# Fitting a nanobody to a charged helical surface

How does a protein grip a surface where charged side chains sit right beside greasy ones? Covering a hydrophobic patch is usually favorable, but covering a carboxylate strips away its water, and something has to make up for the loss. That was the problem posed by our target, a DUF3791 domain-containing protein from Bacteroidales, at a largely helical site that mixed acidic, basic and nonpolar residues.

The target sequence was: MVSAKIEYIIMLIKLFARHFGLSFQQAYRYVSIHQGIEYAEQHYNVLHTLSFEDQVEGLATYCHKKGGTLI

The starting nanobody was: QGQLVESGGGLVQPGGSLRLSCADAGDLFSIRTMAWYRQAPGKERELVARITSDGDTNYADFVKGRFTISRDNAKSTLYLQMNSLKPEDTAMYYCARRVFDPETLGKYDYWGQGTRVTVSA

This is the structural model for those sequences.
Amino acid sequence: MVSAKIEYIIMLIKLFARHFGLSFQQAYRYVSIHQGIEYAEQHYNVLHTLSFEDQVEGLATYCHKKGGTLI
Amino acid sequence: QGQLVESGGGLVQPGGSLRLSCADAGDLFSIRTMAWYRQAPGKERELVARITSDGDTNYADFVKGRFTISRDNAKSTLYLQMNSLKPEDTAMYYCARRVFDPETLGKYDYWGQGTRVTVSA
């Protein structure tokens, strides 16, 4: 059984990829390396209720704090 | 948080035009909602225009098609094209970056120092 949280995280990574012009695999690797999966899991209950822009901004800001650089 | 630096203000006659710029020295400009606010002496700061990361715009009613907000993500720069300026547009104009805090899940605005616009006969 796939949890709603797992399905949400997959959707969030797709939105992230679309925003930054990445493939899903590129976005997944980046987010995973910079602890973005854990972030999305930890904050799921509130995060998924926010606007799409806020969700992607939150994930991007968190990954950047963890050492990531997309630019 | 990197600085926001506004420029392009000045003295202009009624009916004139100005283009304000805001250089964002911070990271992640492309994902930020950005806005212009203004504050006349003795008045509260008020929204002029807002633009989302996806390019959706929202204008205060007093703008009435005279101003255009835009962004250039490659240059990390926000713009406000101001046409048909009126004396009541005289104010300090501020660039603002809305920041979503990933830990508190709250939003706050980060402000520049402002640029003065004076419209006088």
């Amino acid at each position: 059984m796939v949890s709603a949280k797992i399905e949400y995280i997959i959707m969030l990574i797709k939105l992230f990829a679309r925003h930054f012009g990445l493939s899903f695999q590129q976005a997944y690797r980046y987010v995973s390396i910079h602890q973005g999966i854990e972030y999305a899991e930890q904050h799921y209950n509130v995060l998924h209720t926010l606007s799409f822009e806020d969700q992607v901004e939150g994930l991007a800001t968190y990954c950047h704090k963890k050492g990531g650089t997309l630019i | 948080q990197g600085q926001l630096v506004e420029s392009g203000g000045g003295l202009v006659q009624p009916g004139g035009s100005l283009r304000l710029s805001c250089a964002d020295a911070g990271d992640l400009f492309s994902i930020r909602t950005m806005a212009w606010y203004r504050q006349a002496p003795g008045k509260e700061r008020e929204l002029v225009a807002r633009i989302t990361s996806d390019g959706d715009t929202n204008y205060a009613d007093f703008v009435k098609g005279r101003f255009t907000i835009s962004r250039d993500n490659a240059k990390s720069t926000l713009y406000l094209q101001m046409n048909s300026l009126k004396p009541e547009d005289t104010a300090m104009y501020y660039c603002a970056r809305r920041v979503f805090d990933p830990e508190t899940l709250g939003k706050y605005d980060y402000w520049g120092q402002g640029t003065r616009v004076t419209v006088s006969a």

Residues are numbered sequentially along each chain, with no antibody scheme. Every structure and binding outcome here was a computational prediction, and none was measured.

At the start, the binder's CDR1 lay against target H19, F20, E57, T61 and H64. CDR2 sat beside target E53. CDR3 reached from target D54 and E57 across L50 and G58 to Y39, Y62 and K65, and also touched H43 and V46. Each step made one or two mutations in the running best, and they were carried forward only if the variant ranked higher.

## The CDR1 and CDR3 contacts

Step 1 was I31→V, in CDR1, where the isoleucine rested against target H19, F20 and E57. The variant ranked higher and became the running best. Valine kept the same partners with one carbon fewer. Meanwhile binder S30 gained a hydrogen bond to target H19, and binder D54 and D56 drew closer to target E53, a mixed blessing since all are acidic. Perhaps the smaller side chain let the loop settle more snugly.

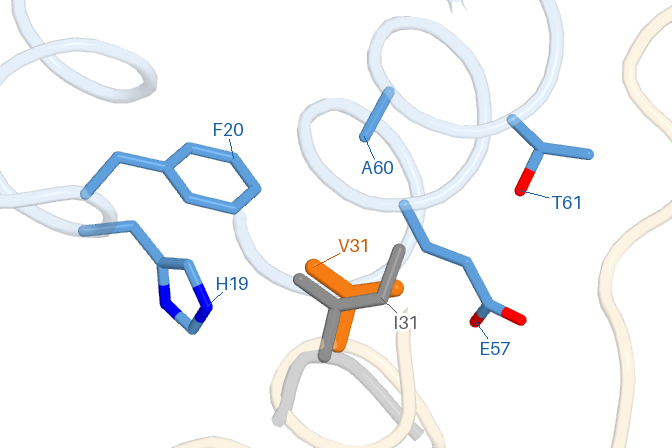
I31→V near target H19, F20 and E57, with the old side chain gray, the new one orange and target residues blue, as in all the close-ups. Here and below, any dashes link polar atoms that lie close in one sampled model; only those that persist from model to model count as bonds in the text.

Step 2, L28→W, put a broad aromatic ring in place of a CDR1 leucine that lay against target T61 and H64. It ranked far lower. The complex could no longer be modelled with confidence, so there were no new contacts to read, although one inference was that this spot was particular about shape.

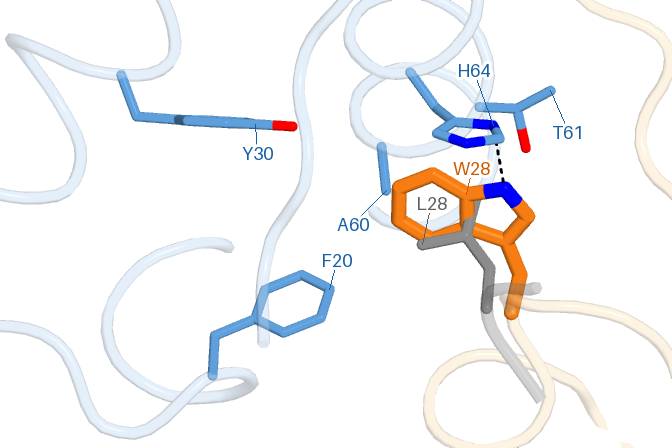
L28→W beside target A60, T61 and H64.

In step 3 we moved to CDR3 with V99→G, at a valine that only grazed target E57. This mutation was expected to hurt badly, and it left the binder without a reliable placement. So faint a contact hardly explained the result. The valine may have supported the loop's conformation, which glycine, with its much freer backbone, would do poorly.

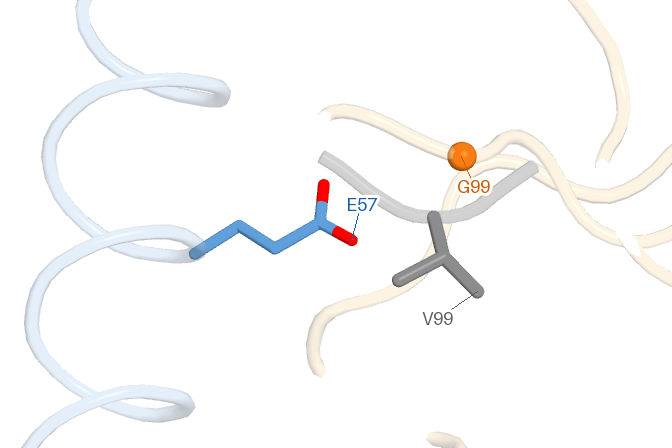
V99→G, laid onto the earlier design's pose, with target E57.

Step 4 was S30→R, in CDR1. The serine hydrogen-bonded to target H19 through both its backbone and its side chain. The ranking was essentially unchanged, and serine stayed. Arginine kept the backbone bond, bonded to the backbone of target H19 and leaned on target F20, but binder V31 lost its contact with that histidine. The gains and losses plausibly cancelled.

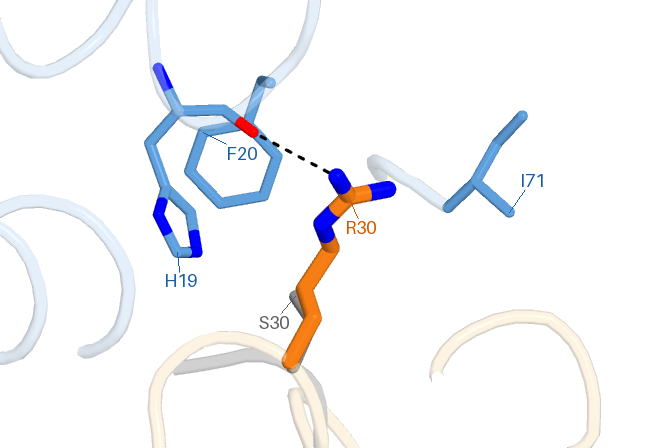
S30→R with target H19, F20 and I71.

Step 5 returned to the leucine against target T61 and H64, this time with L28→S. The design ranked far below the running best, and no dependable binding arrangement emerged. A small polar residue had now fared as poorly as a large aromatic one, suggesting that the position called for a nonpolar side chain of about leucine's size.

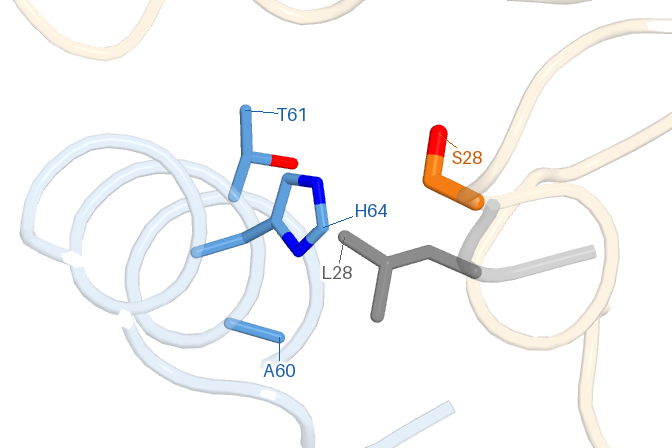
L28→S beside target A60, T61 and H64.

Step 6, F100→Y, added a single hydroxyl in CDR3. The phenylalanine lay across target L50, D54, E57 and G58, with its backbone hydrogen-bonded to E57. The addition was expected to hurt a great deal, and the binder's position became uncertain. A glycine in a helix, like target G58, leaves a hollow that a ring can occupy, and this one may have offered neither room nor a partner for a hydroxyl.

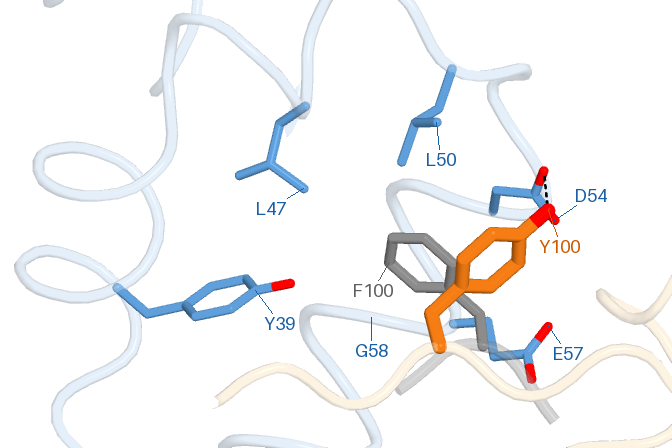
F100→Y among target L50, D54, E57 and G58.

## CDR2 and the edges of the site

Step 7 paired two CDR2 mutations, T52→S and D56→S. In the running best the threonine had no persistent contact, while the aspartate sat close to the like charge of target E53. The pair ranked higher, and both were carried forward. Neither serine made a lasting contact with the target. Relief of charge repulsion was a reasonable explanation, but the two mutations were never separated, so neither could claim the credit.

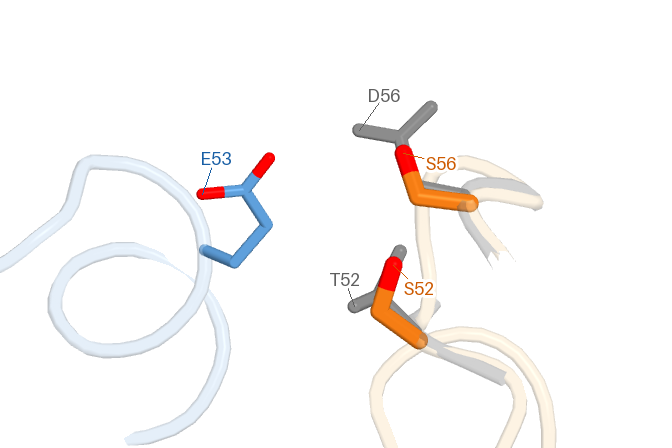
T52→S and D56→S near target E53.

Step 8 combined S30→T in CDR1 with L105→G in CDR3. The serine held its hydrogen bonds to target H19, and the leucine touched target V46. Together the mutations ranked far lower, with no trustworthy model of the complex. Glycine would remove a hydrophobic contact and loosen the loop, while threonine's branch might crowd CDR1. Either or both could have been responsible.

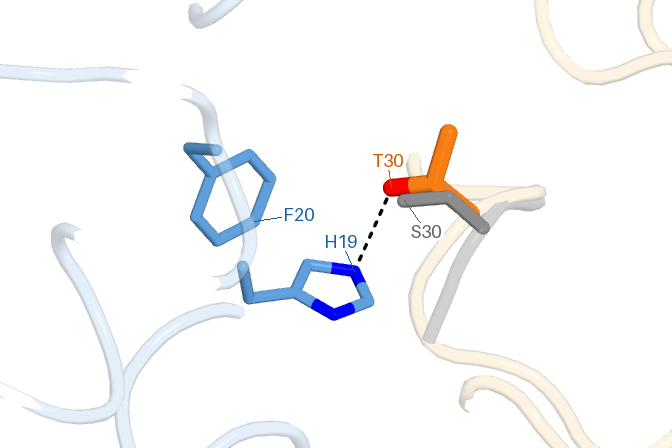
S30→T beside target H19 and F20.

Step 9, S53→K, placed a positive charge in CDR2, where the serine just brushed target E53. The variant ranked far lower. Yet the lysine lay along target E53, hydrogen-bonded to its backbone and formed a salt bridge with target E57, so the contacts did not explain the outcome. Possibly it cost too much to dehydrate and immobilize a lysine beside a glutamate already paired with binder R32.

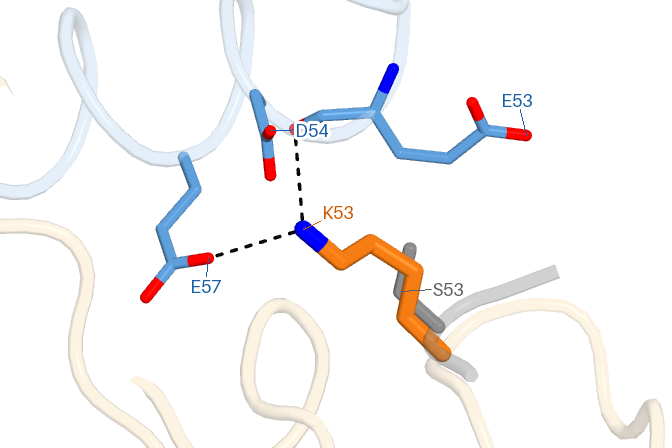
S53→K with target E53, D54 and E57.

Step 10 introduced two rings, V31→H in CDR1 and L105→F in CDR3. The valine sat against target H19, F20 and E57, and the leucine against target V46. This combination was expected to hurt severely. The phenylalanine actually reached further, touching target H43, V46, L47 and L50. But the histidine no longer met target E57, binder S30 lost its hydrogen bonds to target H19, and binder R32 lost its bond to target T61. That hinted at a disturbed CDR1, although neither mutation was tested alone.

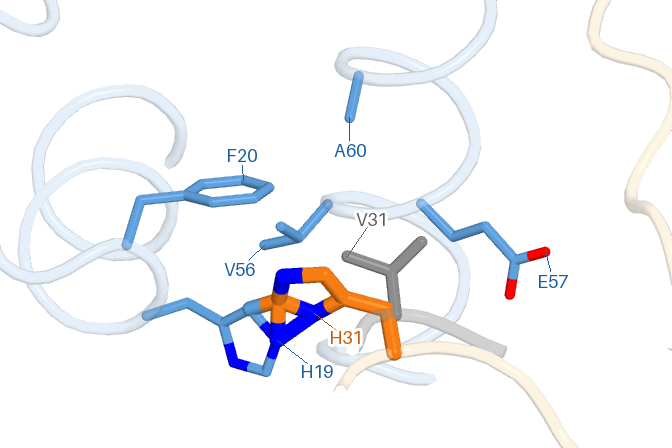
V31→H near target H19, F20 and E57.

Step 11 was S53→N, again at the CDR2 serine that skimmed target E53. It ranked about level with the running best and was not kept. Asparagine touched target H19 and E53 and bonded to the E53 backbone, while binder P102 lost a backbone hydrogen bond to target Y39. The position seemed to tolerate a modest neutral residue much better than a long charged one, with no net reward for the extra contacts.

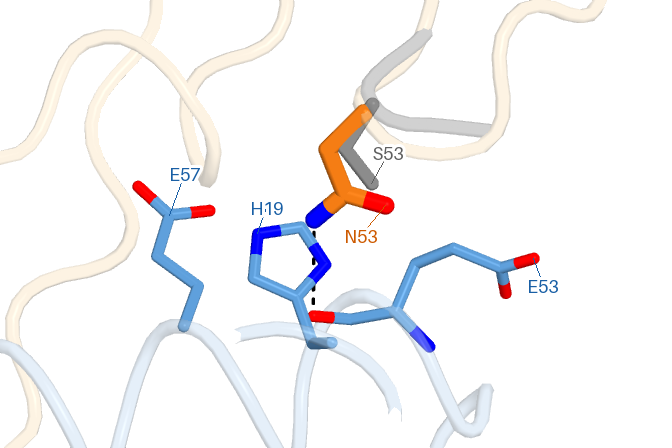
S53→N with target H19, E53 and E57.

## Around the tip of CDR3

Step 12 joined S30→K in CDR1 to D101→R in CDR3. The serine was bonded to target H19, and the aspartate formed a salt bridge with target K65. The result ranked far lower and could not be placed reliably on the target. Reversing a charge next to a lysine would turn attraction into repulsion, a plausible cause, though the CDR1 mutation may have contributed.

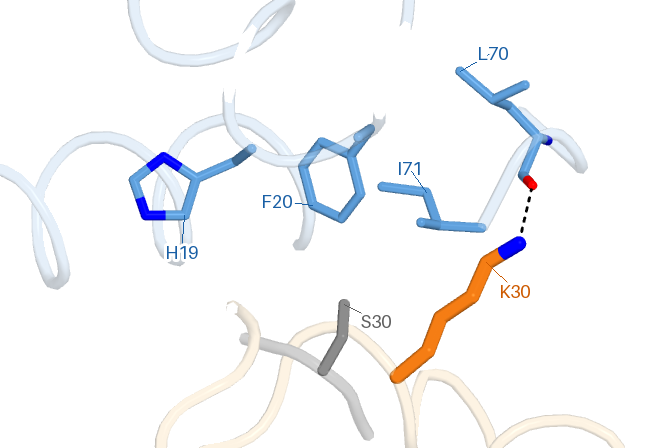
S30→K near target H19, F20, L70 and I71.

Step 13 changed the same partners of target H19 and K65, now with S30→R and D101→W. These too were expected to hurt greatly, and no convincing complex was found. Because S30→R alone had been neutral in an earlier design, suspicion fell on the tryptophan, or on the two mutations acting together.

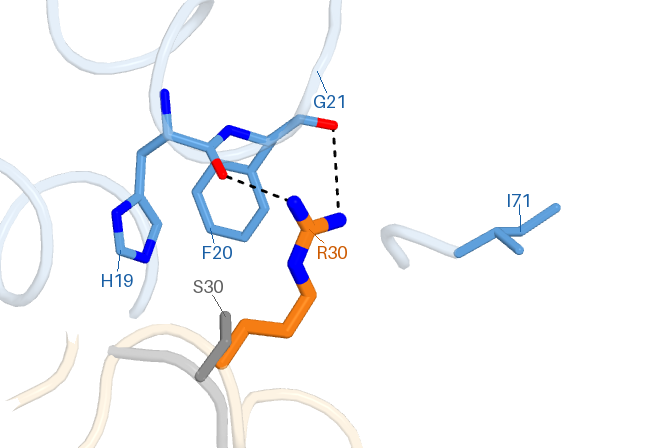
S30→R near target H19, F20, G21 and I71.

Step 14 was P102→T. This CDR3 proline nestled among target Y39, G58, T61 and Y62, with a backbone hydrogen bond to Y39. Threonine ranked far lower. It kept those neighbors and added a hydrogen bond to target K65, and binder K107 came to rest against target D54. However, the bond to target Y39 disappeared, as did the contact between binder E103 and target Y62. Since step 11 had lost that same bond without harm, proline's shape and rigidity were probably what mattered more.

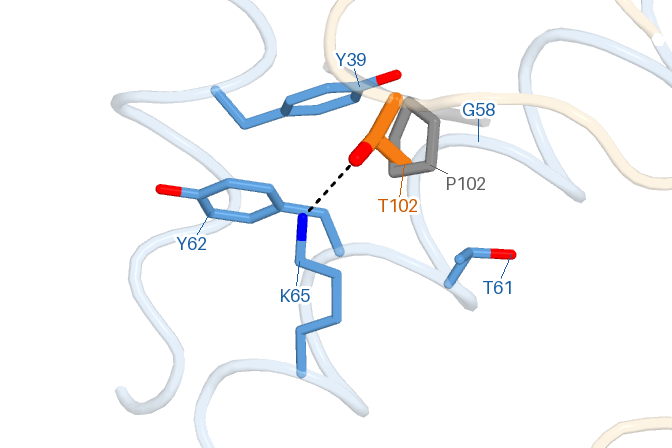
P102→T among target Y39, G58, T61, Y62 and K65.

## The acidic patch and its neighbors

Step 15, D54→G, removed a side chain from the binder's CDR2. That aspartate pressed against target E53, carboxylate close to carboxylate. The mutation was expected to help, and it joined the running best. The glycine backbone now hydrogen-bonded to target E53, and so did binder S52. Taking away the charge and bulk likely turned a repulsive encounter into a neutral, polar cradle for the glutamate.

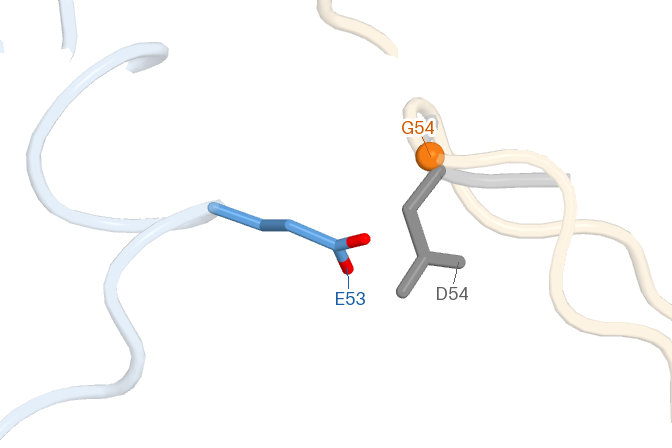
Binder D54→G beside target E53.

Step 16 tried D101→W by itself. In the new running best, this CDR3 aspartate had no consistent contact with the target. The variant ranked lower. Tryptophan touched target T61, but binder P102 lost its backbone bond to target Y39. Both replacements tried here were large and gave up the negative charge, so the aspartate may have helped shape the turn or suited the nearby target K65 even without a stable salt bridge.

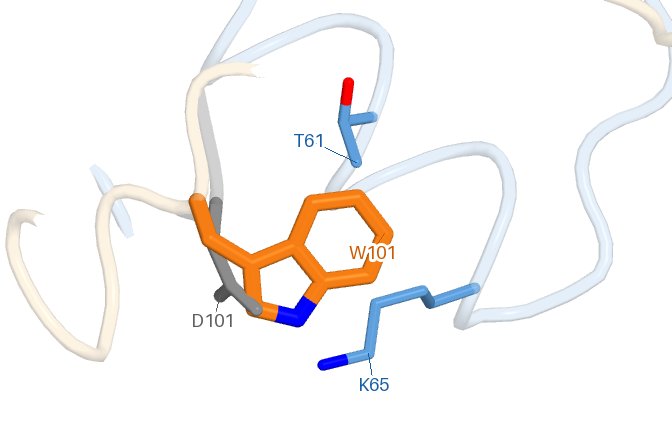
D101→W with target T61 and K65.

Step 17 combined L28→H in CDR1 with F100→W in CDR3. The leucine lay against target A60, T61 and H64. The phenylalanine still covered target L50, D54, E57 and G58, with its backbone bond to E57. The pair ranked far lower, leaving the binding geometry unresolved. The blame could not be divided, but the result agreed with earlier signs that both positions demanded a close fit.

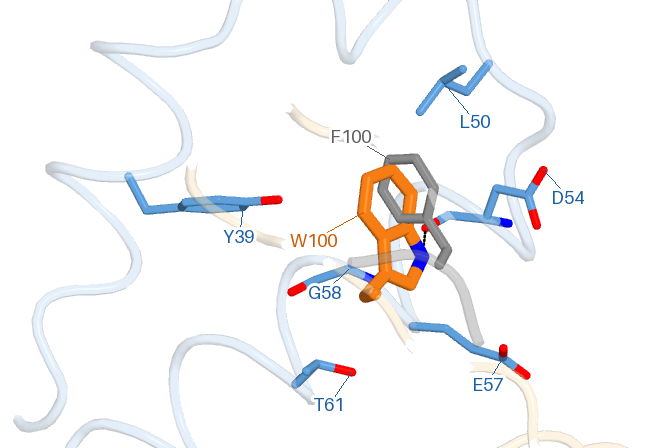
F100→W among target L50, D54, E57 and G58.

## The interface as a whole

The best design overall was the one from step 15, carrying I31→V, T52→S, D54→G and D56→S. It ranked far higher than the starting nanobody, and its interface was predicted with confidence.

Its sequence was: QGQLVESGGGLVQPGGSLRLSCADAGDLFSVRTMAWYRQAPGKERELVARISSGGSTNYADFVKGRFTISRDNAKSTLYLQMNSLKPEDTAMYYCARRVFDPETLGKYDYWGQGTRVTVSA

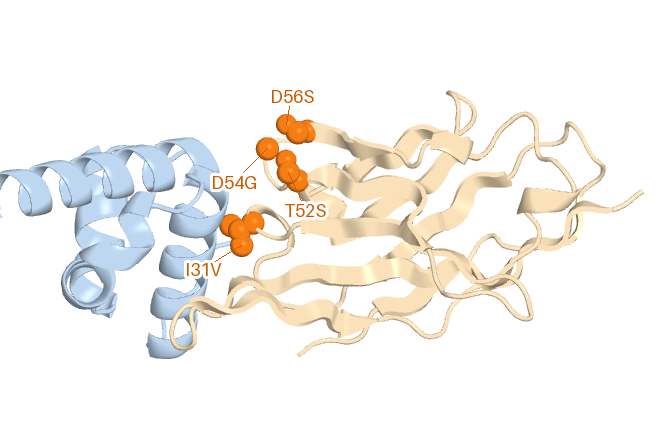
The final complex, with the target pale blue, the binder pale orange and the side chains that differ from the start shown as orange spheres.

So what did this target want? The predictions favored closely fitted nonpolar residues on the binder: L28 against target A60, T61 and H64, a compact V31 against target H19 and F20, F100 over target L50 and G58, and P102 between target Y39 and Y62. Around them, the favored design paired binder R32 with target E57, binder K107 with target D54, and binder E103 with target K65, while binder D27 and S30 hydrogen-bonded to target H64 and H19, respectively.

Opposite target E53, the predictions favored small, neutral residues at binder positions 52, 53, 54 and 56, with hydrogen bonds supplied by a serine and the backbone. They argued against an acid pressed on that glutamate, and also against a lysine at binder position 53. Elsewhere on the binder, they discouraged resizing L28, enlarging F100, replacing P102, stripping V99 to glycine or putting bulk at D101. Extra contacts alone were a poor guide here, and every mutation that was kept made a side chain smaller.